The target is a DUF2141 domain-containing protein from Asticcacaulis.

Target sequence: MLSLAAAALMFAAQPGTVTVQFTSLTPDKGTVMVQLCEAAEFSTFTCRRRQGIAVKGNTVTATFDNIPAGRYAVTAFQDENNDGRLARNLMGVPTEPWAFSGKPEFLMGPPSFDSVAIDVPATGKSLSLKMQK

Starting nanobody, numbered sequentially along the chain: QVKLEESGGGLVQAGRSLRLSCAASEHIFNIDLMGWFRQAPGKERESVAVIYWDDGDASYADSVKGRFTISRDNAKKTLYLQMNSLKPEDTAVYYCAAIQGQFSLGFSWGQGTQVTVSS

Predicted starting complex, target first:
Amino acid sequence: MLSLAAAALMFAAQPGTVTVQFTSLTPDKGTVMVQLCEAAEFSTFTCRRRQGIAVKGNTVTATFDNIPAGRYAVTAFQDENNDGRLARNLMGVPTEPWAFSGKPEFLMGPPSFDSVAIDVPATGKSLSLKMQK
Amino acid sequence: QVKLEESGGGLVQAGRSLRLSCAASEHIFNIDLMGWFRQAPGKERESVAVIYWDDGDASYADSVKGRFTISRDNAKKTLYLQMNSLKPEDTAVYYCAAIQGQFSLGFSWGQGTQVTVSS
Repeated sequence: MLSLAAAALMFAAQPGTVTVQFTSLTPDKGTVMVQLCEAAEFSTFTCRRRQGIAVKGNTVTATFDNIPAGRYAVTAFQDENNDGRLARNLMGVPTEPWAFSGKPEFLMGPPSFDSVAIDVPATGKSLSLKMQK
Repeated sequence: QVKLEESGGGLVQAGRSLRLSCAASEHIFNIDLMGWFRQAPGKERESVAVIYWDDGDASYADSVKGRFTISRDNAKKTLYLQMNSLKPEDTAVYYCAAIQGQFSLGFSWGQGTQVTVSS
């Protein structure tokens, strides 16, 4: 007889999916670079869950599978010329489209994880982020 | 804990040169961009020069082009500003700044070093 403990462990441990739609892209240019970061990764500036998605039209969707329930930050930019980096002006301000989940502050030091974090339930999460210029 | 430490400031006559240095601590890693900013009394902080850490691609404010050179030493994690042909209007506190990670939107700042140019 299959035990309730075995069924409960399978049900409780199953990870979900995080789907992020990026809107207001520069049409048909370059690649959206996106990260899904855990708190510990965010503070080290190295996030293991990364994707690059070629831009067709002005909207791109990134999907991350097997995501345990928890808190995550989404960070992204549109690398318009495929040089592998976010272009910046003399003030360090991005000159290519970018996005964070949550509510980052533009005039202070690096945003805190708490300011940009989203809660991802075991059943998954979908969100839409409008790129800023 | 000091993350960015400037040195090399001081009092100097107009027309002379100074070289600023900024040492990055172990807490400053995955550097995307570094730069020098300055703030004169009663004025807003302004950008002087910035440099992309990986390839050394640099940009300068119009007011310092041809006189100032930004550079970095990746191995020593040190940023430099060579300031030639100094003018009294270059008098300011000079700040080292770093952006960590290519997705980041903000600088980490040093404490600043005073540069005073006498006529």

All structures and binding effects described here are computed predictions; none has been measured.

The first variant is F29T+Q100T+F103S. In the starting nanobody, F29 in CDR1 rests on target T44 and F45, and Q100 in CDR3 also meets F45. F103, further along CDR3, lies across the target's strand residues M33, V34, Q35, T75, A76 and F77. Predicted affinity decreases sharply, and no reliable binding pose emerges. Trading a broadly packed phenyl ring for serine at 103 is the likeliest cause, though the replacements are not tested separately. The starting design remains the incumbent, meaning the best so far.

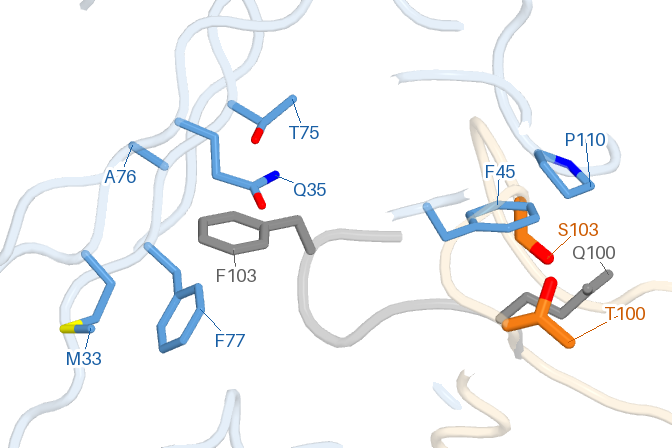
F103S and Q100T are laid onto the earlier design's pose near target M33, Q35, F45 and F77, with old side chains gray, new ones orange and target residues blue. In every panel, a dashed line is a polar contact in that particular model; the description keeps to bonds found in a majority of the models.

Next comes L33W+D57N+S59T. Binder L33 in CDR1 grazes target R88 and G92, while in CDR2, D57 brushes target R85 and S59 sits against target L90. This variant is predicted to bind more weakly. W33 meets target G92 and T59 keeps L90, but N57 has no lasting partner. Elsewhere, binder F29, I99 and F103 lose their contacts with target F45, G92 and V34, respectively. The bulky tryptophan may be nudging neighboring loops out of place.

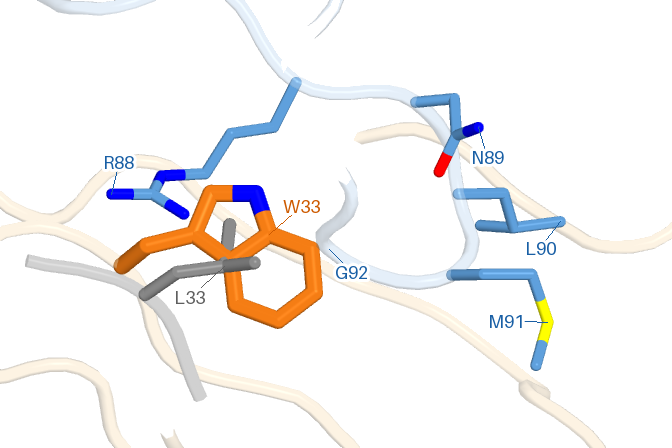
L33W is shown beside the target stretch from R88 to G92.

I28L+F29P+F107S changes binder I28, which has no steady contact, F29, which lies on target T44 and F45, and F107 in CDR3, which covers target M91 and G92. The combination is predicted to be very damaging, and the nanobody can no longer be placed with confidence. Serine would give up the hydrophobic cover over the target's methionine, and proline could distort CDR1.

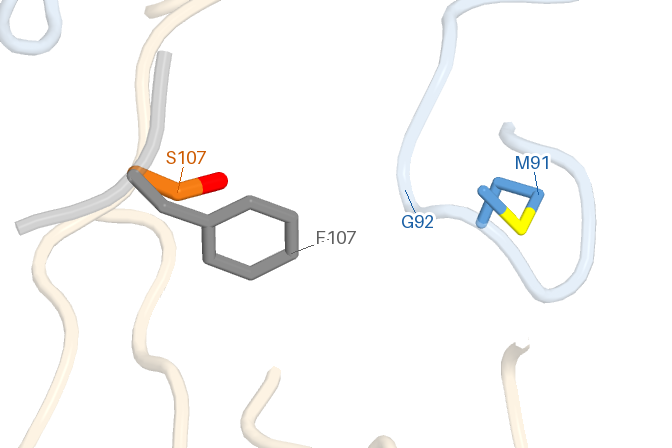
F107S is shown with target M91 and G92.

In D55Q+Q102M+G106W, the outgoing D55 in CDR2 forms a salt bridge with target R85. In CDR3, Q102 hydrogen-bonds to the backbone of target G84 and, through its own backbone, to target R88, while G106 only skims target G109 and P110. Predicted affinity increases, and all three replacements enter the incumbent.

Binder W106 now nestles among target F45, F100, F106, G109, P110 and P111 and hydrogen-bonds to the G109 backbone. M102 leans on target F77 and keeps the backbone bond to R88, and Q55 both lies against and hydrogen-bonds to target R85. Binder S47 and S104 pick up target M91 and F45, respectively. In exchange, binder F29 leaves target F45, N30 loses its bond to target T44, and D54 loses its salt bridge to target R85. Filling a hollow of aromatics and prolines with an indole is probably the main gain, although the credit cannot be divided.

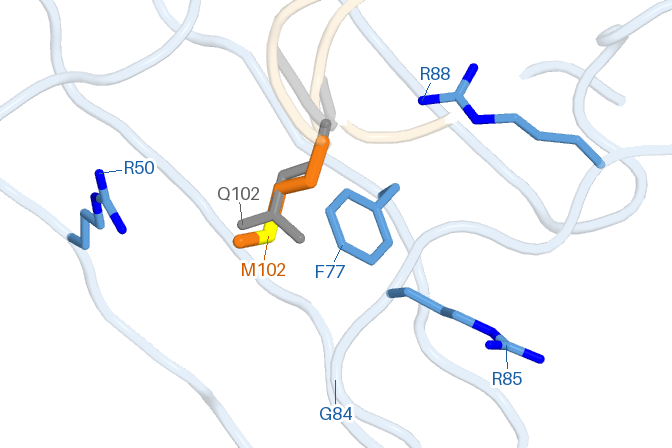
Q102M is shown among target R50, F77, G84, R85 and R88.

M102E alone replaces the methionine that lies on target F77 and bonds through its backbone to target R88. It is predicted to be severely harmful, leaving no trustworthy pose. Here the effect belongs to one position. Since the similarly sized glutamine is accommodated in the starting design, the likely problem is charge: a carboxylate is costly to strip of water beside a phenyl ring, even with arginines nearby.

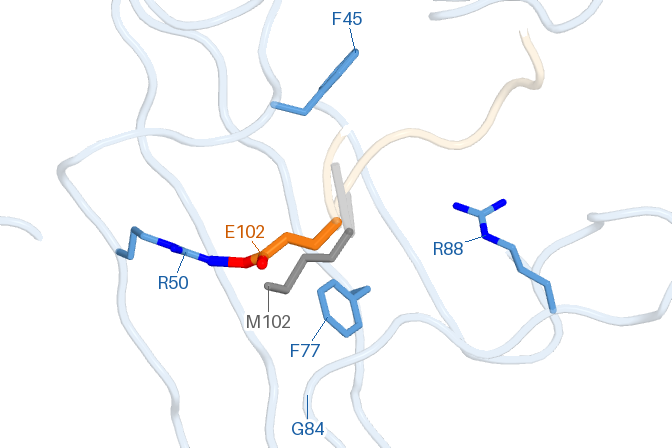
M102E is shown with target F45, R50, F77, G84 and R88.

Q55D+W106S+F107L alters the binder's glutamine on target R85, its tryptophan in the aromatic hollow and its phenylalanine over target M91 and G92. The variant is predicted to bind far more weakly, and its placement is uncertain. Aspartate at 55 already pairs with target R85 in the starting design, so suspicion falls on the loss of the adjacent CDR3 rings.

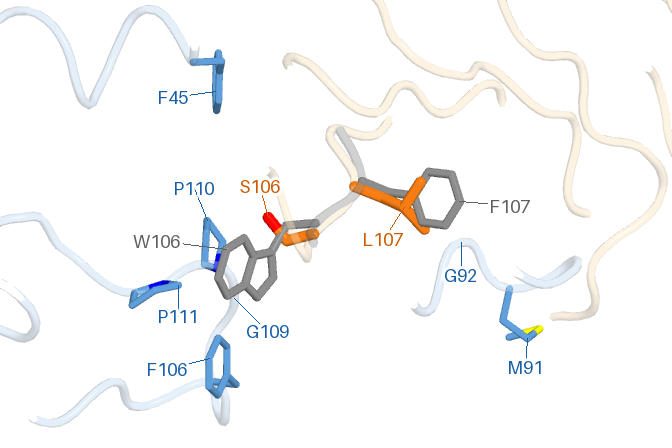
W106S and F107L are shown against target F45, M91, G92, F106 and P110.

With L33I+D57Y+M102F, the binder residues concerned are L33, lightly touching target R88 and G92, D57, which in this incumbent forms a salt bridge with target R85, and M102 on target F77. There is a large decrease in predicted affinity, with no dependable complex to inspect. Tyrosine cannot keep the charge pair, and a rigid phenyl ring may not fit where flexible methionine does.

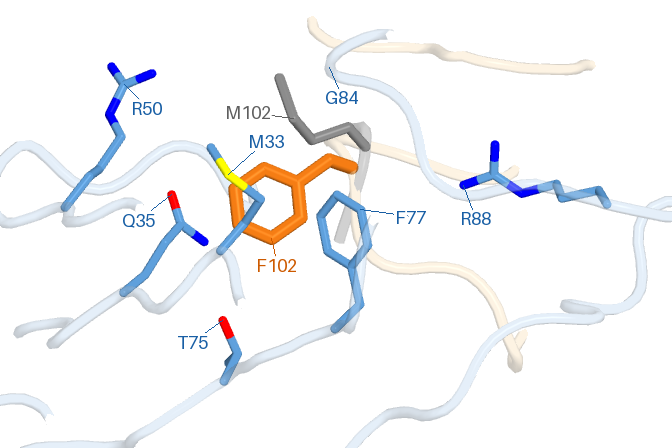
M102F is shown near target M33, Q35, R50, F77 and R88.

I99V+S104D+F107Y stays within CDR3. I99 presses on target R88, S104 touches target F45 and bonds through its backbone to R88, and F107 covers target M91 and G92. Together the replacements are predicted to be highly damaging, and no convincing pose is found. Aspartate would put a charge beside the target's F45 ring, a plausible cause, but the shorter valine or the added tyrosine hydroxyl could also matter.

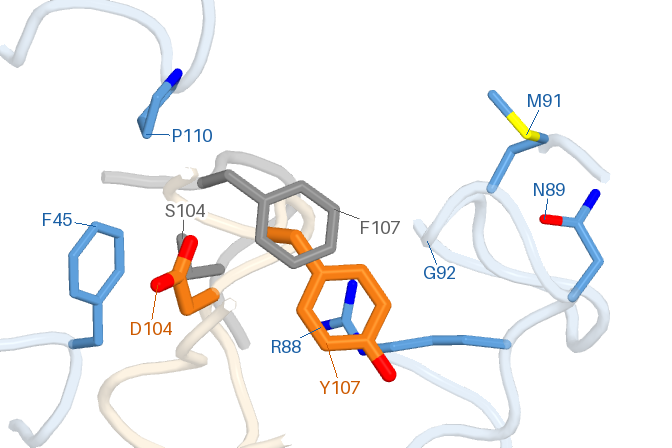
S104D and F107Y are shown with target F45, R88, M91 and G92.

S59K changes a CDR2 serine that by now makes only glancing contact with target L90. The replacement is predicted to be helpful and joins the incumbent. K59 hydrogen-bonds to the backbone of target R88. Lysine's length probably lets it reach a carbonyl that serine and threonine cannot, adding a hold on this target loop.

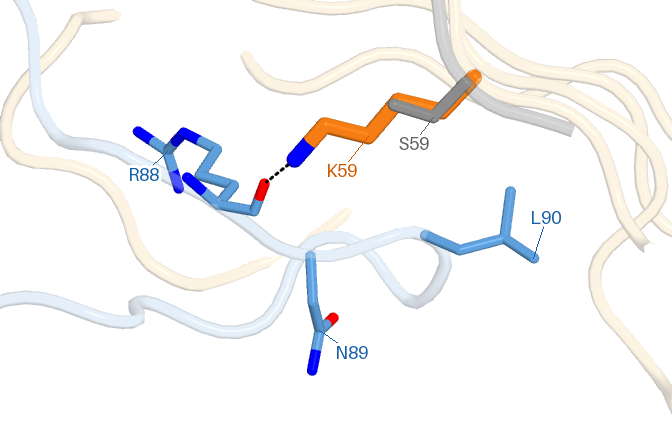
S59K is shown beside target R88, N89 and L90.

Q55D+M102E+W106F acts on the binder residues that meet target R85, target F77 and the aromatic hollow, respectively. Predicted affinity decreases steeply, and the binding geometry is unresolved. Glutamate at 102, already predicted to be very harmful alone, could explain the whole result, so this says little about whether phenylalanine can serve at binder position 106.

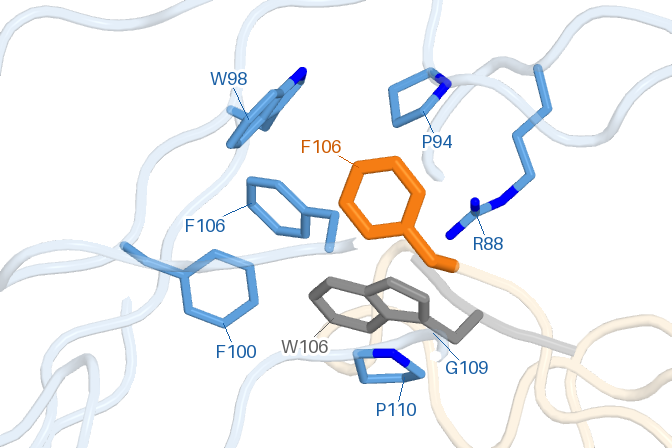
W106F is shown among target P94, W98, F100, F106, G109 and P110.

Q100V replaces a CDR3 glutamine that now sits at the fringe of target T44 and F45. It is predicted to be tolerated, with essentially no change, and the incumbent keeps its glutamine. Valine grazes the same target residues, and binder N30 regains its bond to the backbone of target T44. A side chain so peripheral seems to contribute little either way.

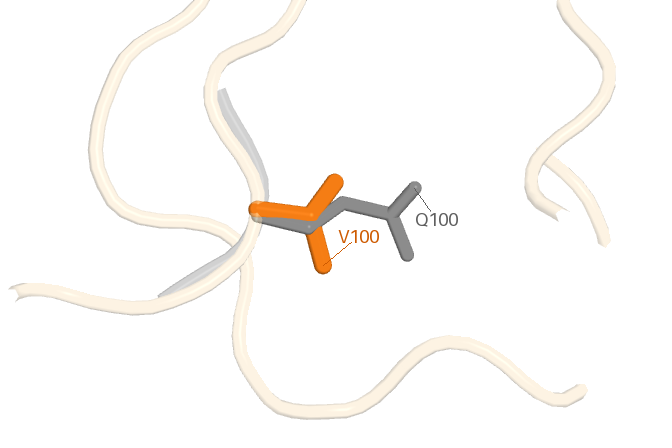
Q100V is shown with no target residue close enough to be drawn.

In Y52D+I99S+F107S, the original Y52 in CDR2 lies along target R85 and hydrogen-bonds to the backbone of target R88. Binder I99 rests on R88 too, and F107 on target G92. This variant is predicted to bind much more weakly and has no well-defined pose. Each replacement swaps a large side chain for a small polar one, which probably strips support from the target loop spanning R85 to G92.

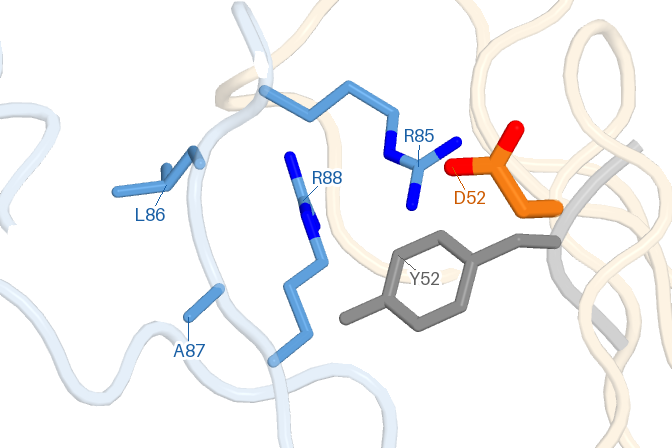
Y52D is shown alongside target R85, L86, A87 and R88.

N30R+D57E+L105I touches every CDR. N30 hydrogen-bonds to target T46, D57 pairs with target R85, and L105 tucks against target P94, W98 and F100. The set is predicted to be strongly harmful. E57 preserves the salt bridge, but R30 loses the hydrogen bond and lands near the positively charged target R50. I105 keeps target P94 and W98 while exchanging target F100 for F106, and binder F103 loses a contact with target R50. Repulsion between the arginines is a reasonable explanation, perhaps compounded by the different branching of isoleucine.

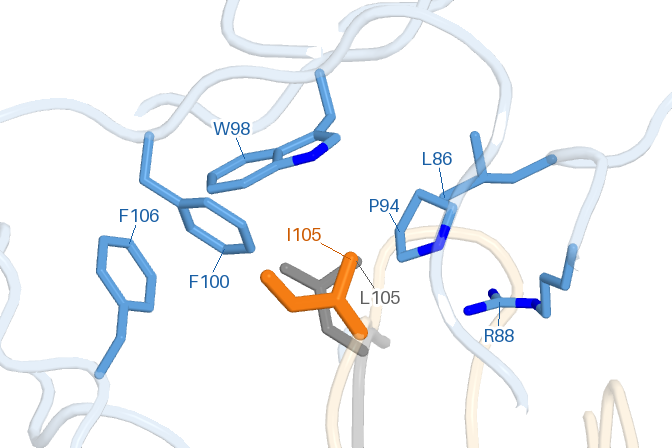
L105I is shown with target P94, W98, F100 and F106.

M102E+W106F+F107S replaces the CDR3 residues on target F77, in the aromatic hollow and over target G92. Predicted affinity decreases greatly, and the nanobody finds no settled position. The glutamate is again a sufficient suspect, and shrinking the two aromatic side chains may add to the loss.

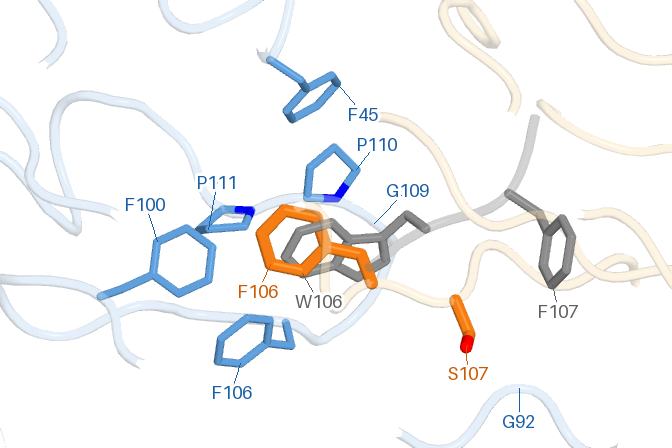
W106F and F107S are shown near target F45, G92, F100, F106 and P110.

F29S+Q100V+F107W changes binder F29, now resting only on target T44, Q100 at the edge of target T44 and F45, and F107 on target G92. The variant is predicted to bind more tightly and becomes the incumbent. W107 covers both target M91 and G92 and hydrogen-bonds to the M91 backbone, while binder L33 settles against target R88. S29 has no persistent contact, and V100 remains peripheral.

Since Q100V alone is predicted to be harmless but no better, the tryptophan is the likeliest source of the gain, offering a wider ring and an NH donor that phenylalanine lacks. It is not separated from F29S, however. The result also suggests that binder F29 is dispensable in this background.

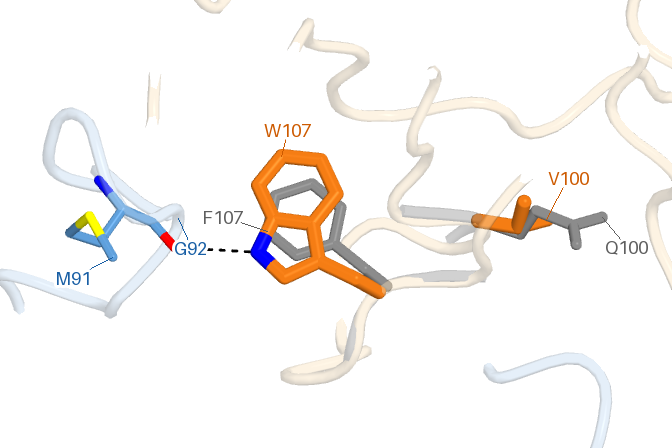
F107W and Q100V are shown with target M91 and G92.

D32I+Y52H+S104T involves binder residues that all engage target R88. D32 in CDR1 forms a salt bridge with it, Y52 bonds to its backbone while lying on target R85, and S104 makes a backbone bond to it while touching target F45. The combination is predicted to be severely damaging, and no credible pose remains. Removing the arginine's charge partner is a likely cause, though the smaller ring at 52 and the extra methyl at 104 may share the blame.

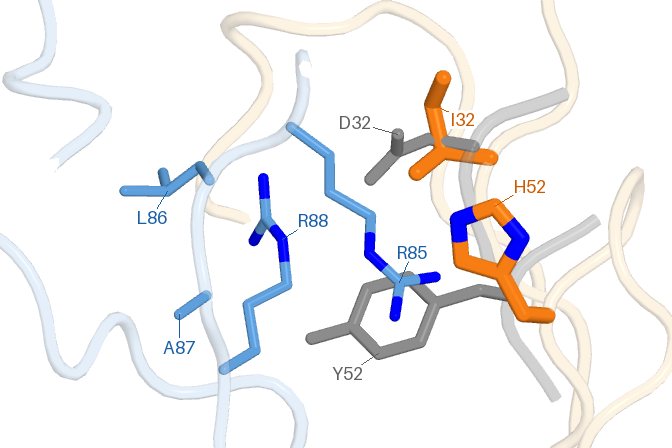
Y52H and D32I are shown beside target R85, L86, A87 and R88.

The best design overall is therefore the incumbent carrying F29S+D55Q+S59K+Q100V+Q102M+G106W+F107W. It is predicted to bind far more tightly than the starting nanobody, and its interface is modelled with confidence.

Final sequence: QVKLEESGGGLVQAGRSLRLSCAASEHISNIDLMGWFRQAPGKERESVAVIYWDQGDAKYADSVKGRFTISRDNAKKTLYLQMNSLKPEDTAVYYCAAIVGMFSLWWSWGQGTQVTVSS

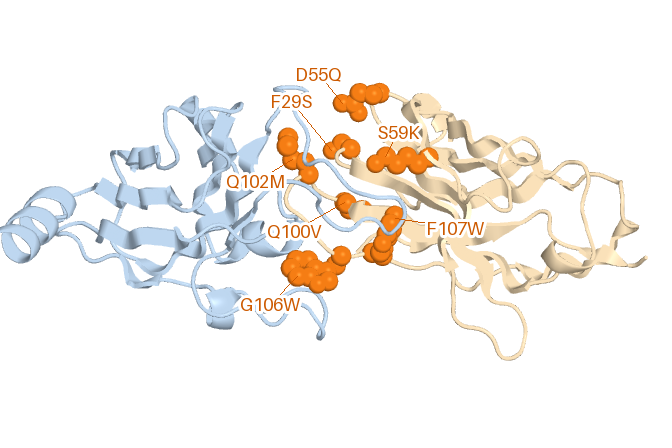
The whole final complex is shown with the target pale blue, the binder pale orange and the side chains that differ from the start as orange spheres.

Against this target, the predictions favor a CDR3 rich in large hydrophobic side chains. Binder F103 spans the target strands around M33 and F77, with an uncharged, flexible M102 beside it, and L105 meets target P94, W98 and F100. Tryptophan suits both binder 106, in the hollow lined by target F45, F100, F106 and P110, and binder 107, over target M91 and G92. At each site it combines broad packing with a hydrogen bond to the target backbone.

They also favor a largely polar grip on the target loop around R85 and R88. Binder D32 and D57 supply the negative charges, Y52, Q55 and the long K59 supply hydrogen bonds, and I99 and a small, neutral S104 flank target R88. Binder S47 and V50 hold target L90, and a neutral N30 bonds to target T44 and T46. Binder positions 29 and 100 appear more forgiving.

The clearest thing to avoid is a negative charge at binder 102. On the weaker evidence of combined replacements, the predictions also disfavor shrinking the aromatics at binder 52, 103, 106 or 107, removing the acids at 32 or 57, adding an acid at 104, and placing a positive charge at 30, close to target R50.